Side-chain replacements in a minibinder against molybdenum cofactor guanylyltransferase

The target is molybdenum cofactor guanylyltransferase from Pseudomonadota, an enzyme that attaches a guanine nucleotide to the molybdenum cofactor. The site consists mainly of loops and helices and combines basic side chains with exposed hydrophobic ones. The binder is a helical protein of 64 residues.

Target sequence: MPKSPASGSSAPTATRSCAWRPRRSSKRSRCPTSVDEITGLILAGGEGRRVGGADKGLLDYRGKPLVAHVIERFAPQVDRLLISANRNLAAYRAYGYPVVCDASAERNGPLAGIAAGLSVCETPWLAVVPCDCPTLPADLVERLRAGAGAAPLAIAATREGTQPTFLLCRRELLPAVEARLAAGERKLRAWCREQGAVEVGFPDAAAFRNLNTFDDLAFRRE

Starting binder sequence: MELLLKIMQAFKSAGYTFDDLLSDTESLIETGKGPFTDDEYDEIEEGYDENKEDLEAIFENLPQ

Co-folded model of the target and the binder:
Amino acid sequence: MPKSPASGSSAPTATRSCAWRPRRSSKRSRCPTSVDEITGLILAGGEGRRVGGADKGLLDYRGKPLVAHVIERFAPQVDRLLISANRNLAAYRAYGYPVVCDASAERNGPLAGIAAGLSVCETPWLAVVPCDCPTLPADLVERLRAGAGAAPLAIAATREGTQPTFLLCRRELLPAVEARLAAGERKLRAWCREQGAVEVGFPDAAAFRNLNTFDDLAFRRE
Amino acid sequence: MELLLKIMQAFKSAGYTFDDLLSDTESLIETGKGPFTDDEYDEIEEGYDENKEDLEAIFENLPQ
């Protein structure tokens, strides 16, 4: 008979969750590494009106959805991952990451997705990418973090211009995003300019290209 | 307006509808995702804002 009542004992359930000390202790949230922790956010709430409202993140690309390629490339660069989506929620949840939705139907666009991600972000930094760039740089977050320095907002830039949907920001920027949304403004590029975003240069402009009509019609620079 | 007109003509020639053009242009302006410089974005935004009420008529009158 192995046991009297195991009051406060190392019962397997309690020991694993409460009393167990992982290699990275509870001090992780207050140590230098927790100051640098980054949550990734994939923006999958965009409009797909041209193809009958198709969800662009779920369009097939080389045998699997676009968002699956982005997850594969982006997840290794961050400590946690969120998906911003407003439809097909079950499909996005099936990837095993939390899905956040915009606060209301009237607040849509990339800033609304960023606000939703910031509202649940438990790390000092949020890194943001769109769902339709499967070729994003493998060192994207590392370079954005280094280039930001002490600045609260950094965006990618190439010789073709700024790439504001590829950004890194402090979670403390949530009130600034919410104030912009409350004023009815949804333009991400304009918000980044107003915040004085640090522009971080990337040498390969093609890495930031996505499936869009403007590329199909050859407006891009080579 | 010159760049916006080039975009409209390219959409028309490729067989896109005005609704396609409007949706894609508004998304471009909102996200900043596209193959344009910051100055070109400003030109597109200005052309859109200044000519919004006339864009459909302009598009429909462009050659195929």
């Amino acid at each position: 008979m192995p046991k009297s009542p195991a009051s406060g004992s190392s019962a397997p359930t309690a020991t694993r969750s409460c009393a167990w000390r992982p290699r990275r202790s509870s001090k992780r949230s207050r140590c230098p590494t927790s100051v640098d922790e980054i949550t990734g956010l994939i923006l999958a709430g965009g409009e797909g009106r041209r193809v009958g409202g198709a969800d662009k993140g779920l369009l097939d690309y080389r045998g699997k959805p676009l968002v699956a390629h982005v997850i594969e490339r982006f997840a290794p660069q961050v400590d946690r991952l969120l998906i911003s989506a407003n439809r097909n929620l079950a499909a996005y949840r099936a990837y095993g990451y939390p899905v956040v939705c915009d606060a209301s139907a009237e607040r849509n666009g990339p800033l609304a997705g960023i606000a939703a991600g910031l509202s649940v972000c438990e790390t000092p930094w949020l890194a943001v990418v769109p769902c339709d760039c499967p070729t994003l740089p493998a060192d994207l977050v590392e370079r954005l973090r280094a280039g930001a320095g002490a600045a609260p907002l950094a965006i990618a830039a190439t010789r073709e211009g700024t790439q504001p949907t590829f950004l890194l920001c402090r979670r403390e920027l949530l009130p600034a995003v919410e104030a912009r949304l409350a004023a009815g403004e949804r333009k991400l590029r304009a918000w980044c300019r107003e915040q004085g975003a640090v522009e971080v240069g990337f040498p390969d402009a093609a890495a930031f290209r996505n499936l869009n009509t403007f590329d199909d019609l050859a407006f891009r620079r080579e | 307006m010159e760049l916006l007109l080039k975009i409209m003509q390219a959409f028309k020639s490729a067989g896109y509808t005005f609704d396609d053009l409007l949706s894609d242009t508004e998304s471009l302006i909102e996200t900043g995702k596209g193959p344009f410089t910051d100055d070109e974005y400003d030109e597109i935004e200005e052309g859109y804002d200044e000519n919004k009420e006339d864009l459909e008529a302009i598009f429909e009158n462009l050659p195929q």

All structures and effects described here come from computational prediction, with nothing measured in a laboratory. Each binder mutant is compared with the parent sequence, meaning the best design up to that point.

The first mutant has isoleucine in place of Gly32, a loop residue that only grazes target Thr162, Pro164 and Arg189. It is strongly disfavored by the calculation. No reliable binding geometry emerges, possibly because the loop needs the small size or backbone freedom of glycine.

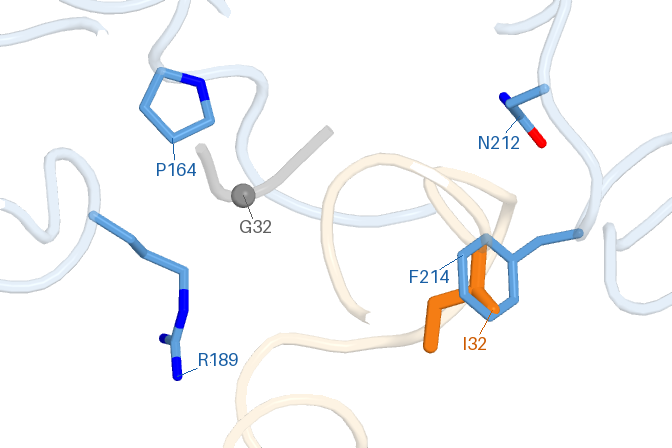
Isoleucine (orange) in place of Gly32 (gray), overlaid on the parent pose, with target Pro164, Arg189, Asn212 and Phe214 in blue. Throughout, dashed lines are the polar contacts of just the one model drawn; only those that persist from model to model count as bonds in the text.

Glutamate in place of Asp24 lengthens a helix 2 side chain that forms a salt bridge with target Arg50, hydrogen bonds to Thr213 and lies against Phe214. Predicted binding is essentially unchanged, and the parent sequence stays. Glutamate loses the salt bridge but still reaches target Thr213 and Phe214, which may be sufficient.

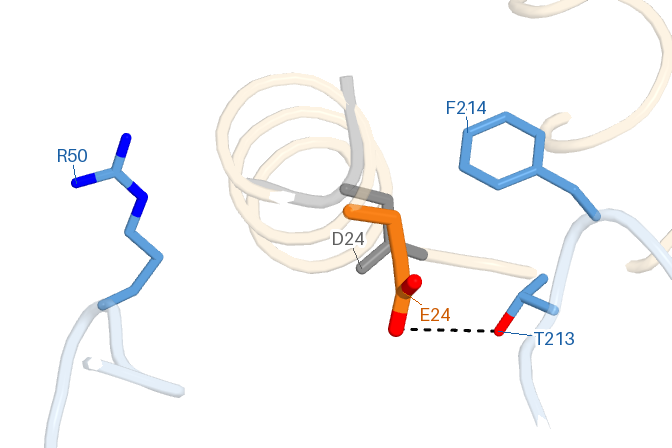
Glutamate in place of Asp24, with target Arg50, Thr213 and Phe214.

Alanine in place of Tyr16 removes a loop aromatic ring that rests against target Arg50 and Thr213. The calculation shows no clear preference, so tyrosine is kept. Alanine makes only marginal contact with target Thr213, suggesting that the ring contributes little.

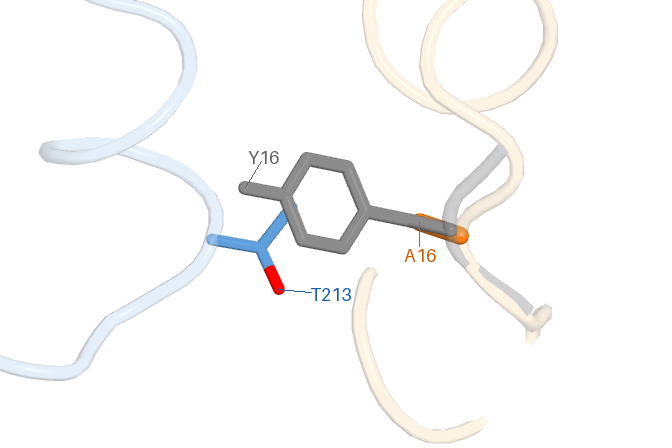
Alanine in place of Tyr16 near target Thr213, with the parent binder overlaid on the mutant pose.

In helix 3, isoleucine in place of Asp38 removes a carboxylate that hydrogen bonds to target Thr162 and pairs with Arg189, but also lies near the like-charged Glu199. Predicted binding is reduced. The mutant cannot be placed with confidence, and the polar contacts of aspartate probably outweigh any repulsion.

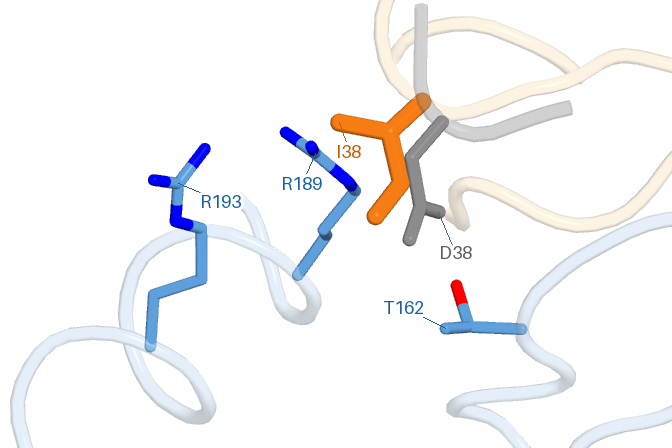
Isoleucine in place of Asp38, with target Thr162, Arg189 and Arg193.

Lysine in place of Tyr41 changes a helix 3 residue that leans on target Arg189. The replacement is predicted to stabilize the complex and enters the parent sequence. Lysine preserves that packing and adds a hydrogen bond to the backbone of target Thr162, a likely benefit of a flexible chain ending in a donor group.

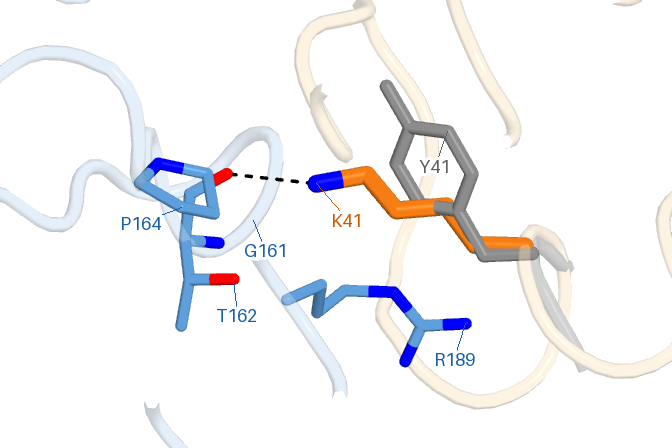
Lysine in place of Tyr41, with target Gly161, Thr162, Pro164 and Arg189.

Asparagine in place of Lys33 shortens a loop residue that touches target Pro130, Thr165 and Phe166 and hydrogen bonds to the Phe208 backbone. This mutant is favored by the calculation and becomes the parent sequence. Asparagine sits against target Gln163 and Thr165, bonding to the backbone and side chain of the latter. A short polar group appears to suit this stretch of the target.

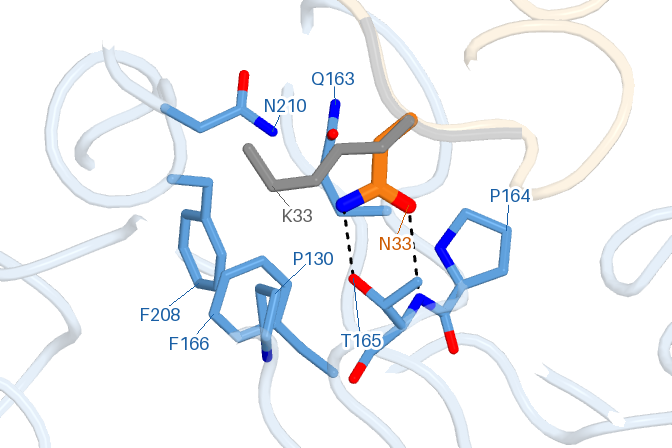
Asparagine in place of Lys33, with target Pro130, Gln163, Thr165, Phe166 and Phe208.

The next mutant combines valine in place of Thr31, leucine in place of Pro35 and tryptophan in place of Glu45. On the target, the helix 2 threonine touches Pro110 and Thr165, the loop proline touches Phe214, and the helix 3 glutamate pairs with Arg189. Predicted binding is greatly reduced, and no dependable pose results. The loss of a hydroxyl, loop rigidity or a salt bridge could each contribute.

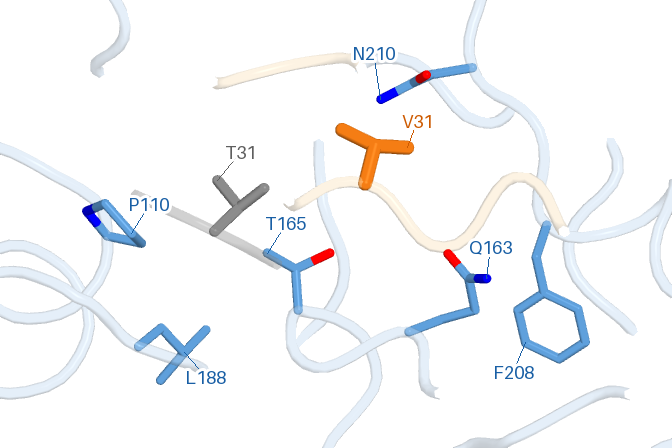
Valine in place of Thr31, overlaid on the parent pose, with target Pro110, Thr165 and Leu188.

Phenylalanine in place of Lys41 puts a ring where lysine contacts target Arg189 and bonds to the Thr162 backbone. It is disfavored by the calculation. The ring keeps the arginine contact but cannot make the hydrogen bond, and bonds from binder Gly34 to target Gln163 and from binder Asp38 to target Thr162 also disappear. Lysine thus outperforms both aromatic residues, probably by supporting this polar network.

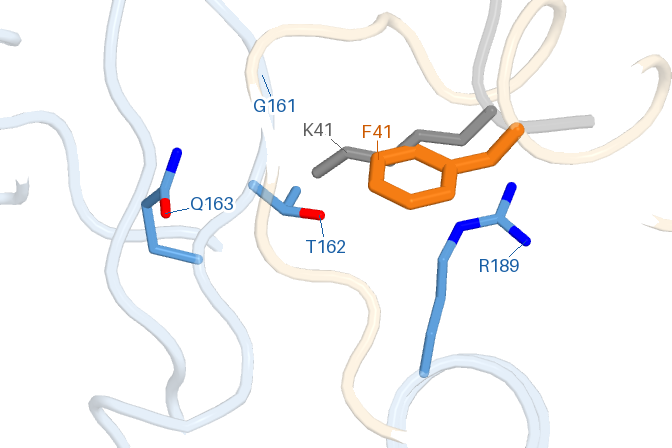
Phenylalanine in place of Lys41, with target Thr162, Gln163 and Arg189.

Glutamate in place of Asp24, lysine in place of Glu30 and glutamate in place of Asp42 are tested together. In helix 2, Asp24 contacts target Arg50 and Phe214, while Glu30 touches target Pro110 and shares a backbone hydrogen bond with Leu188. Binder Asp42, in helix 3, pairs with target Arg189 and Arg193. The combination is predicted to destabilize the complex. The backbone bond survives and position 24 bonds to target Thr213, but these residues lose target Arg50, Pro110 and Arg193. Since glutamate at 24 is neutral alone in the starting design, the other replacements are the likelier causes.

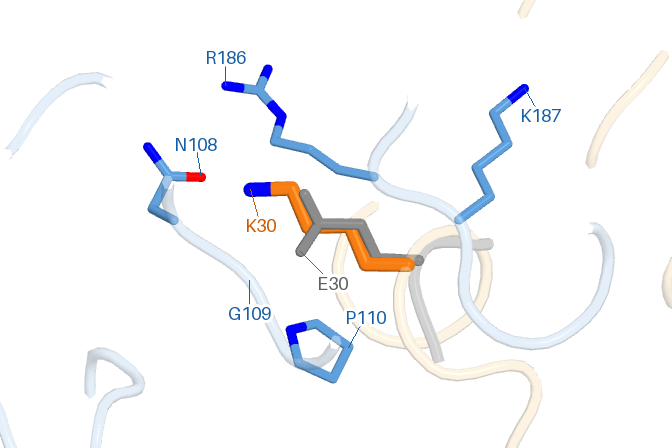
Lysine in place of Glu30, with target Pro110, Arg186 and Lys187.

Another mutant carries tyrosine in place of Ile7, serine in place of Asn33 and glutamate in place of Lys41. The helix 1 isoleucine touches target Phe214, the asparagine bonds to target Thr165, and the lysine to target Thr162. Predicted binding is sharply reduced. Tyrosine reaches target Phe219, serine keeps the bonds to Thr165, and glutamate trades the Thr162 bond for a salt bridge with Arg189. Elsewhere, binder Leu28 loses target Phe214 and binder Glu45 loses target Arg189. These losses may matter, but no single replacement can be blamed.

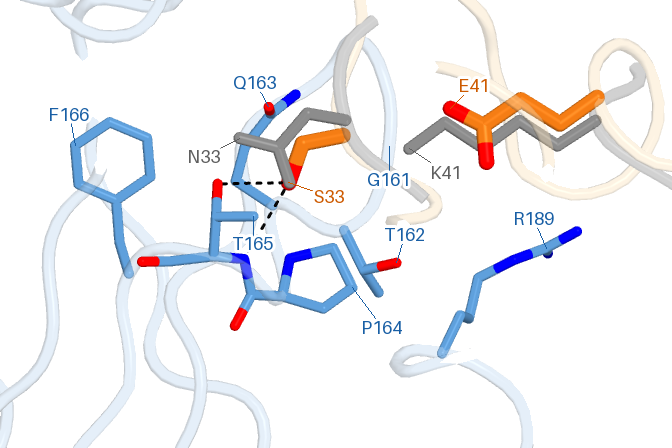
Serine in place of Asn33 and glutamate in place of Lys41, with target Thr162, Gln163, Thr165 and Arg189.

Leucine in place of Glu30 is combined with serine in place of Asn33 and glutamate in place of Asp49. The old glutamate contacts target Pro110 and Leu188, the asparagine contacts target Gln163 and Thr165, and the helix 3 aspartate pairs with target Lys187. Predicted binding is improved, and all three replacements pass into the parent sequence. Leucine rests against target Arg186 with its backbone bond intact, serine preserves the asparagine's contacts, and the new glutamate only brushes target Lys187. Binder Asp24 also gains a bond to the target Phe214 backbone. Nonpolar packing by leucine is a plausible contributor, although its effect is not isolated.

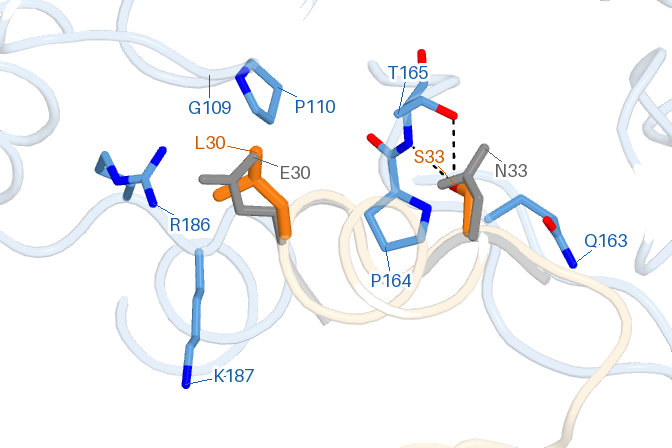
Leucine in place of Glu30 and serine in place of Asn33, with target Pro110, Gln163, Thr165 and Arg186.

Leucine in place of Phe11, threonine in place of Leu22 and glutamate in place of Lys41 alter helices 1, 2 and 3, respectively. The phenylalanine lies against target Thr213, Phe214 and Leu217, the old leucine grazes target Arg49, and the lysine bonds to target Thr162. The calculation disfavors this mutant. Position 11 loses target Phe214, position 22 has no persistent contact, and glutamate again pairs with target Arg189 without bonding to Thr162. The salt bridge apparently fails to offset the combined losses.

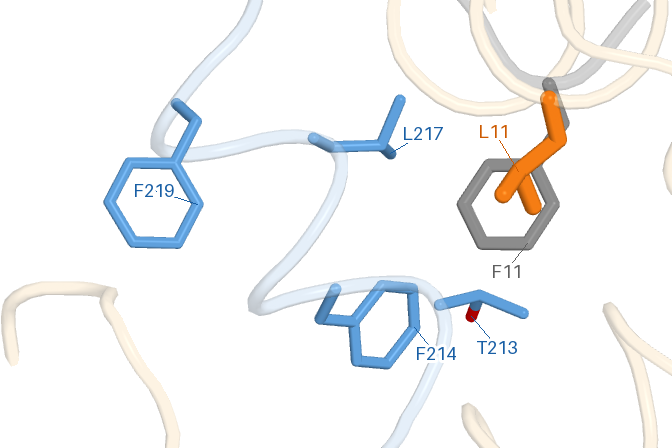
Leucine in place of Phe11, with target Thr213, Phe214, Leu217 and Phe219.

Asparagine in place of Pro35 makes a loop position that touches target Phe214 polar. It is predicted to destabilize the complex severely, leaving the binder's placement uncertain. Proline may both stiffen the loop and offer a nonpolar surface to the aromatic ring.

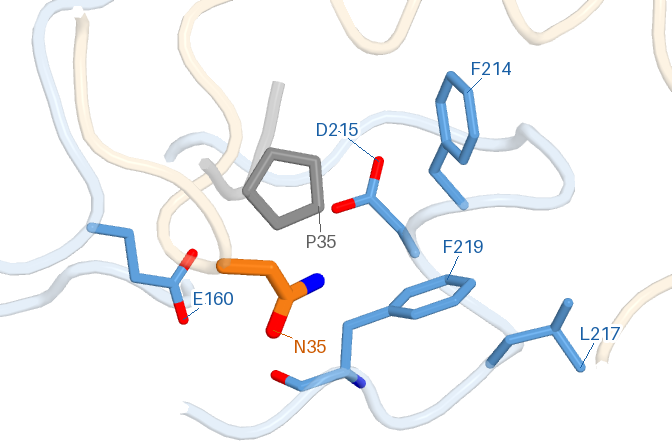
Asparagine in place of Pro35, overlaid on the parent pose, with target Glu160, Phe214 and Phe219.

Lysine in place of Asp38 reverses the charge of a residue that now bonds to the backbone and side chain of target Thr162, still near Glu199. Predicted binding is greatly reduced. Lysine forms a salt bridge with target Glu199 but gives up Thr162, and binder Ser33 loses target Gln163. Together with the isoleucine result, this suggests that accepting hydrogen bonds matters more here than relieving charge repulsion.

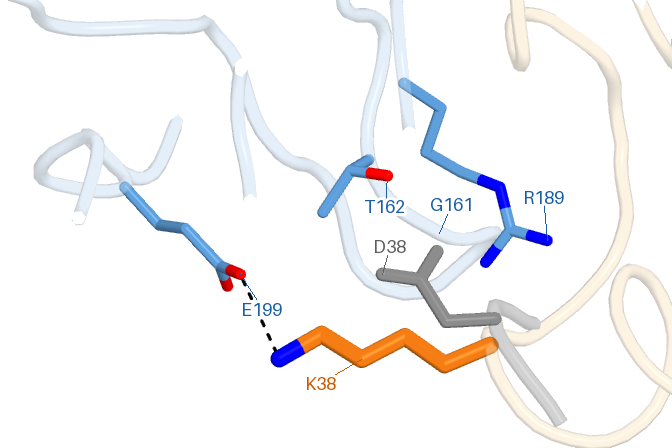
Lysine in place of Asp38, with target Thr162, Arg189 and Glu199.

Glutamine in place of Leu30, leucine in place of Gly32 and glutamine in place of Thr37 span the end of helix 2 and the following loop. The old leucine contacts target Arg186 and Leu188, the glycine skims target Thr162, Pro164 and Arg189, and the threonine shares a backbone hydrogen bond with target Glu160. The mutant is heavily disfavored by the calculation and has no trustworthy pose. Bulk at position 32 could be enough, given the isoleucine result there, but the other replacements may contribute.

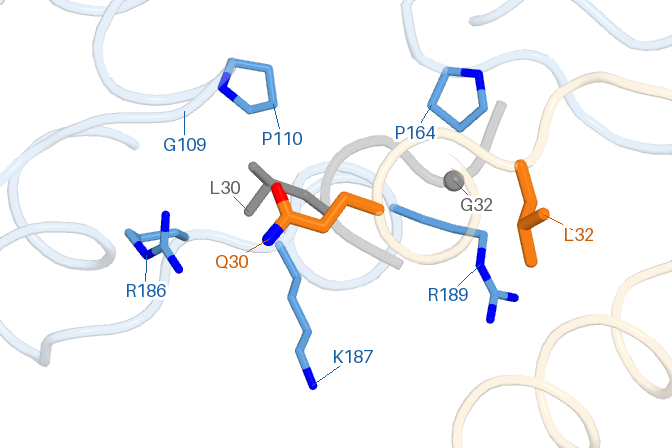
Glutamine in place of Leu30 and leucine in place of Gly32, overlaid on the parent pose, with target Pro110, Pro164, Arg186 and Arg189.

Tryptophan in place of Leu22, leucine in place of Thr31 and tyrosine in place of Glu45 all add bulk. The original residues respectively graze target Arg49, touch Thr165 and pair with Lys187. A large destabilization of the complex is predicted. Crowding or the loss of the salt bridge may be responsible, but the modelled geometry is too uncertain to tell.

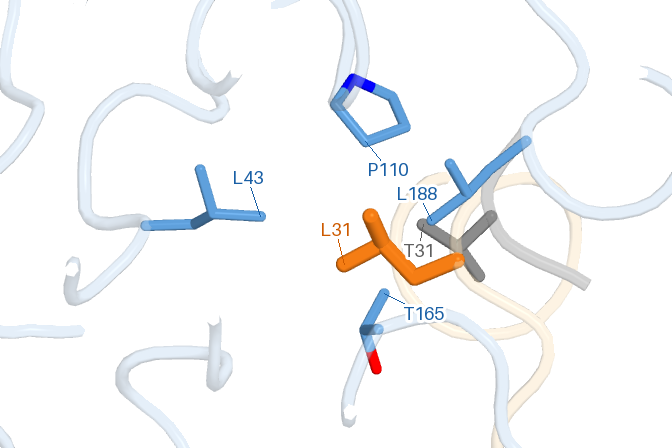
Leucine in place of Thr31, with target Leu43, Pro110, Thr165 and Leu188.

Aspartate in place of Ile29 puts a negative charge at a helix 2 position that lies against target Lys187. Despite the complementary charges, predicted binding is much reduced. Aspartate touches the lysine without forming a salt bridge, and the binder shifts, its Leu30 losing target Arg186 and Leu188 and its Thr31 losing target Thr165. Hydrophobic packing by isoleucine probably holds this segment in position.

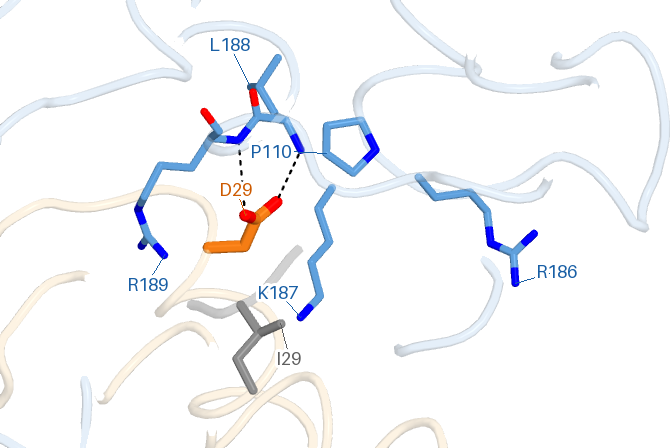
Aspartate in place of Ile29, with target Arg186, Lys187 and Leu188.

Glutamine in place of Thr31 lengthens the polar side chain that meets target Thr165. The calculation strongly disfavors it. Glutamine additionally reaches target Pro110, but binder Ser33 loses target Gln163 and its bond to the Thr165 backbone, and binder Asp24 loses a bond to target Thr213. The longer chain seems to disturb the surrounding fit.

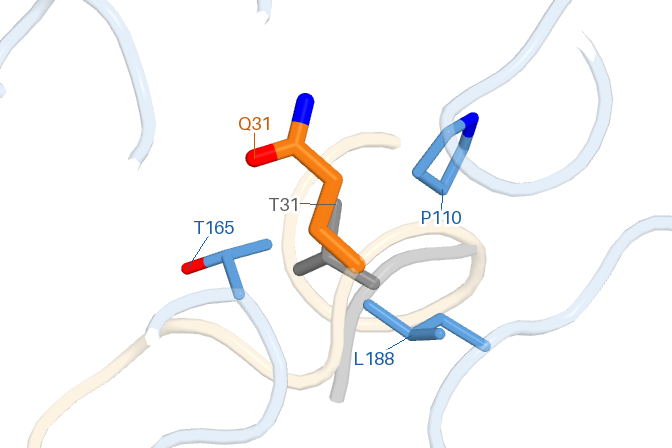
Glutamine in place of Thr31, with target Pro110, Thr165 and Leu188.

The best design overall has leucine in place of Glu30, serine in place of Lys33, lysine in place of Tyr41 and glutamate in place of Asp49. Its predicted binding is greatly improved over the start, and its interface is modelled with confidence.

Final binder sequence: MELLLKIMQAFKSAGYTFDDLLSDTESLILTGSGPFTDDEKDEIEEGYEENKEDLEAIFENLPQ

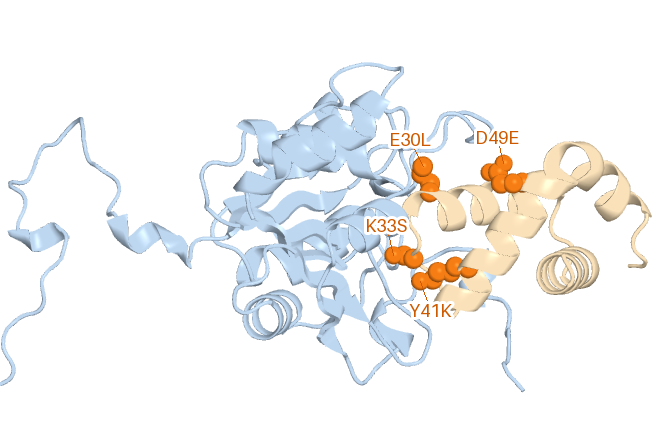
The final complex, with the target in pale blue, the binder in pale orange and side chains that differ from the start as orange spheres.

The predictions favor a binder that fits closely from the end of helix 2 into helix 3. Hydrophobic binder Ile29 and Leu30 lie along target Lys187 and Arg186, although leucine is supported only in combination. The binder then needs compact residues: threonine at 31, glycine at 32 and a short polar side chain at 33, asparagine or serine, to hydrogen bond with target Thr165. Aspartate at 38 and lysine at 41 are favored as hydrogen bond partners for target Thr162. Proline is preferred at 35, where it joins binder Ile7, Phe11, Leu28 and Phe36 around target Phe214, while binder Asp42 pairs with target Arg189 and Arg193. Alanine at 16 and glutamate at 24 are individually tolerated. The predictions argue against bulk at 31 or 32, aspartate at 29, asparagine at 35, aromatic rings at 41, and exchanging hydrogen bonds to target Thr162 for a nearby salt bridge.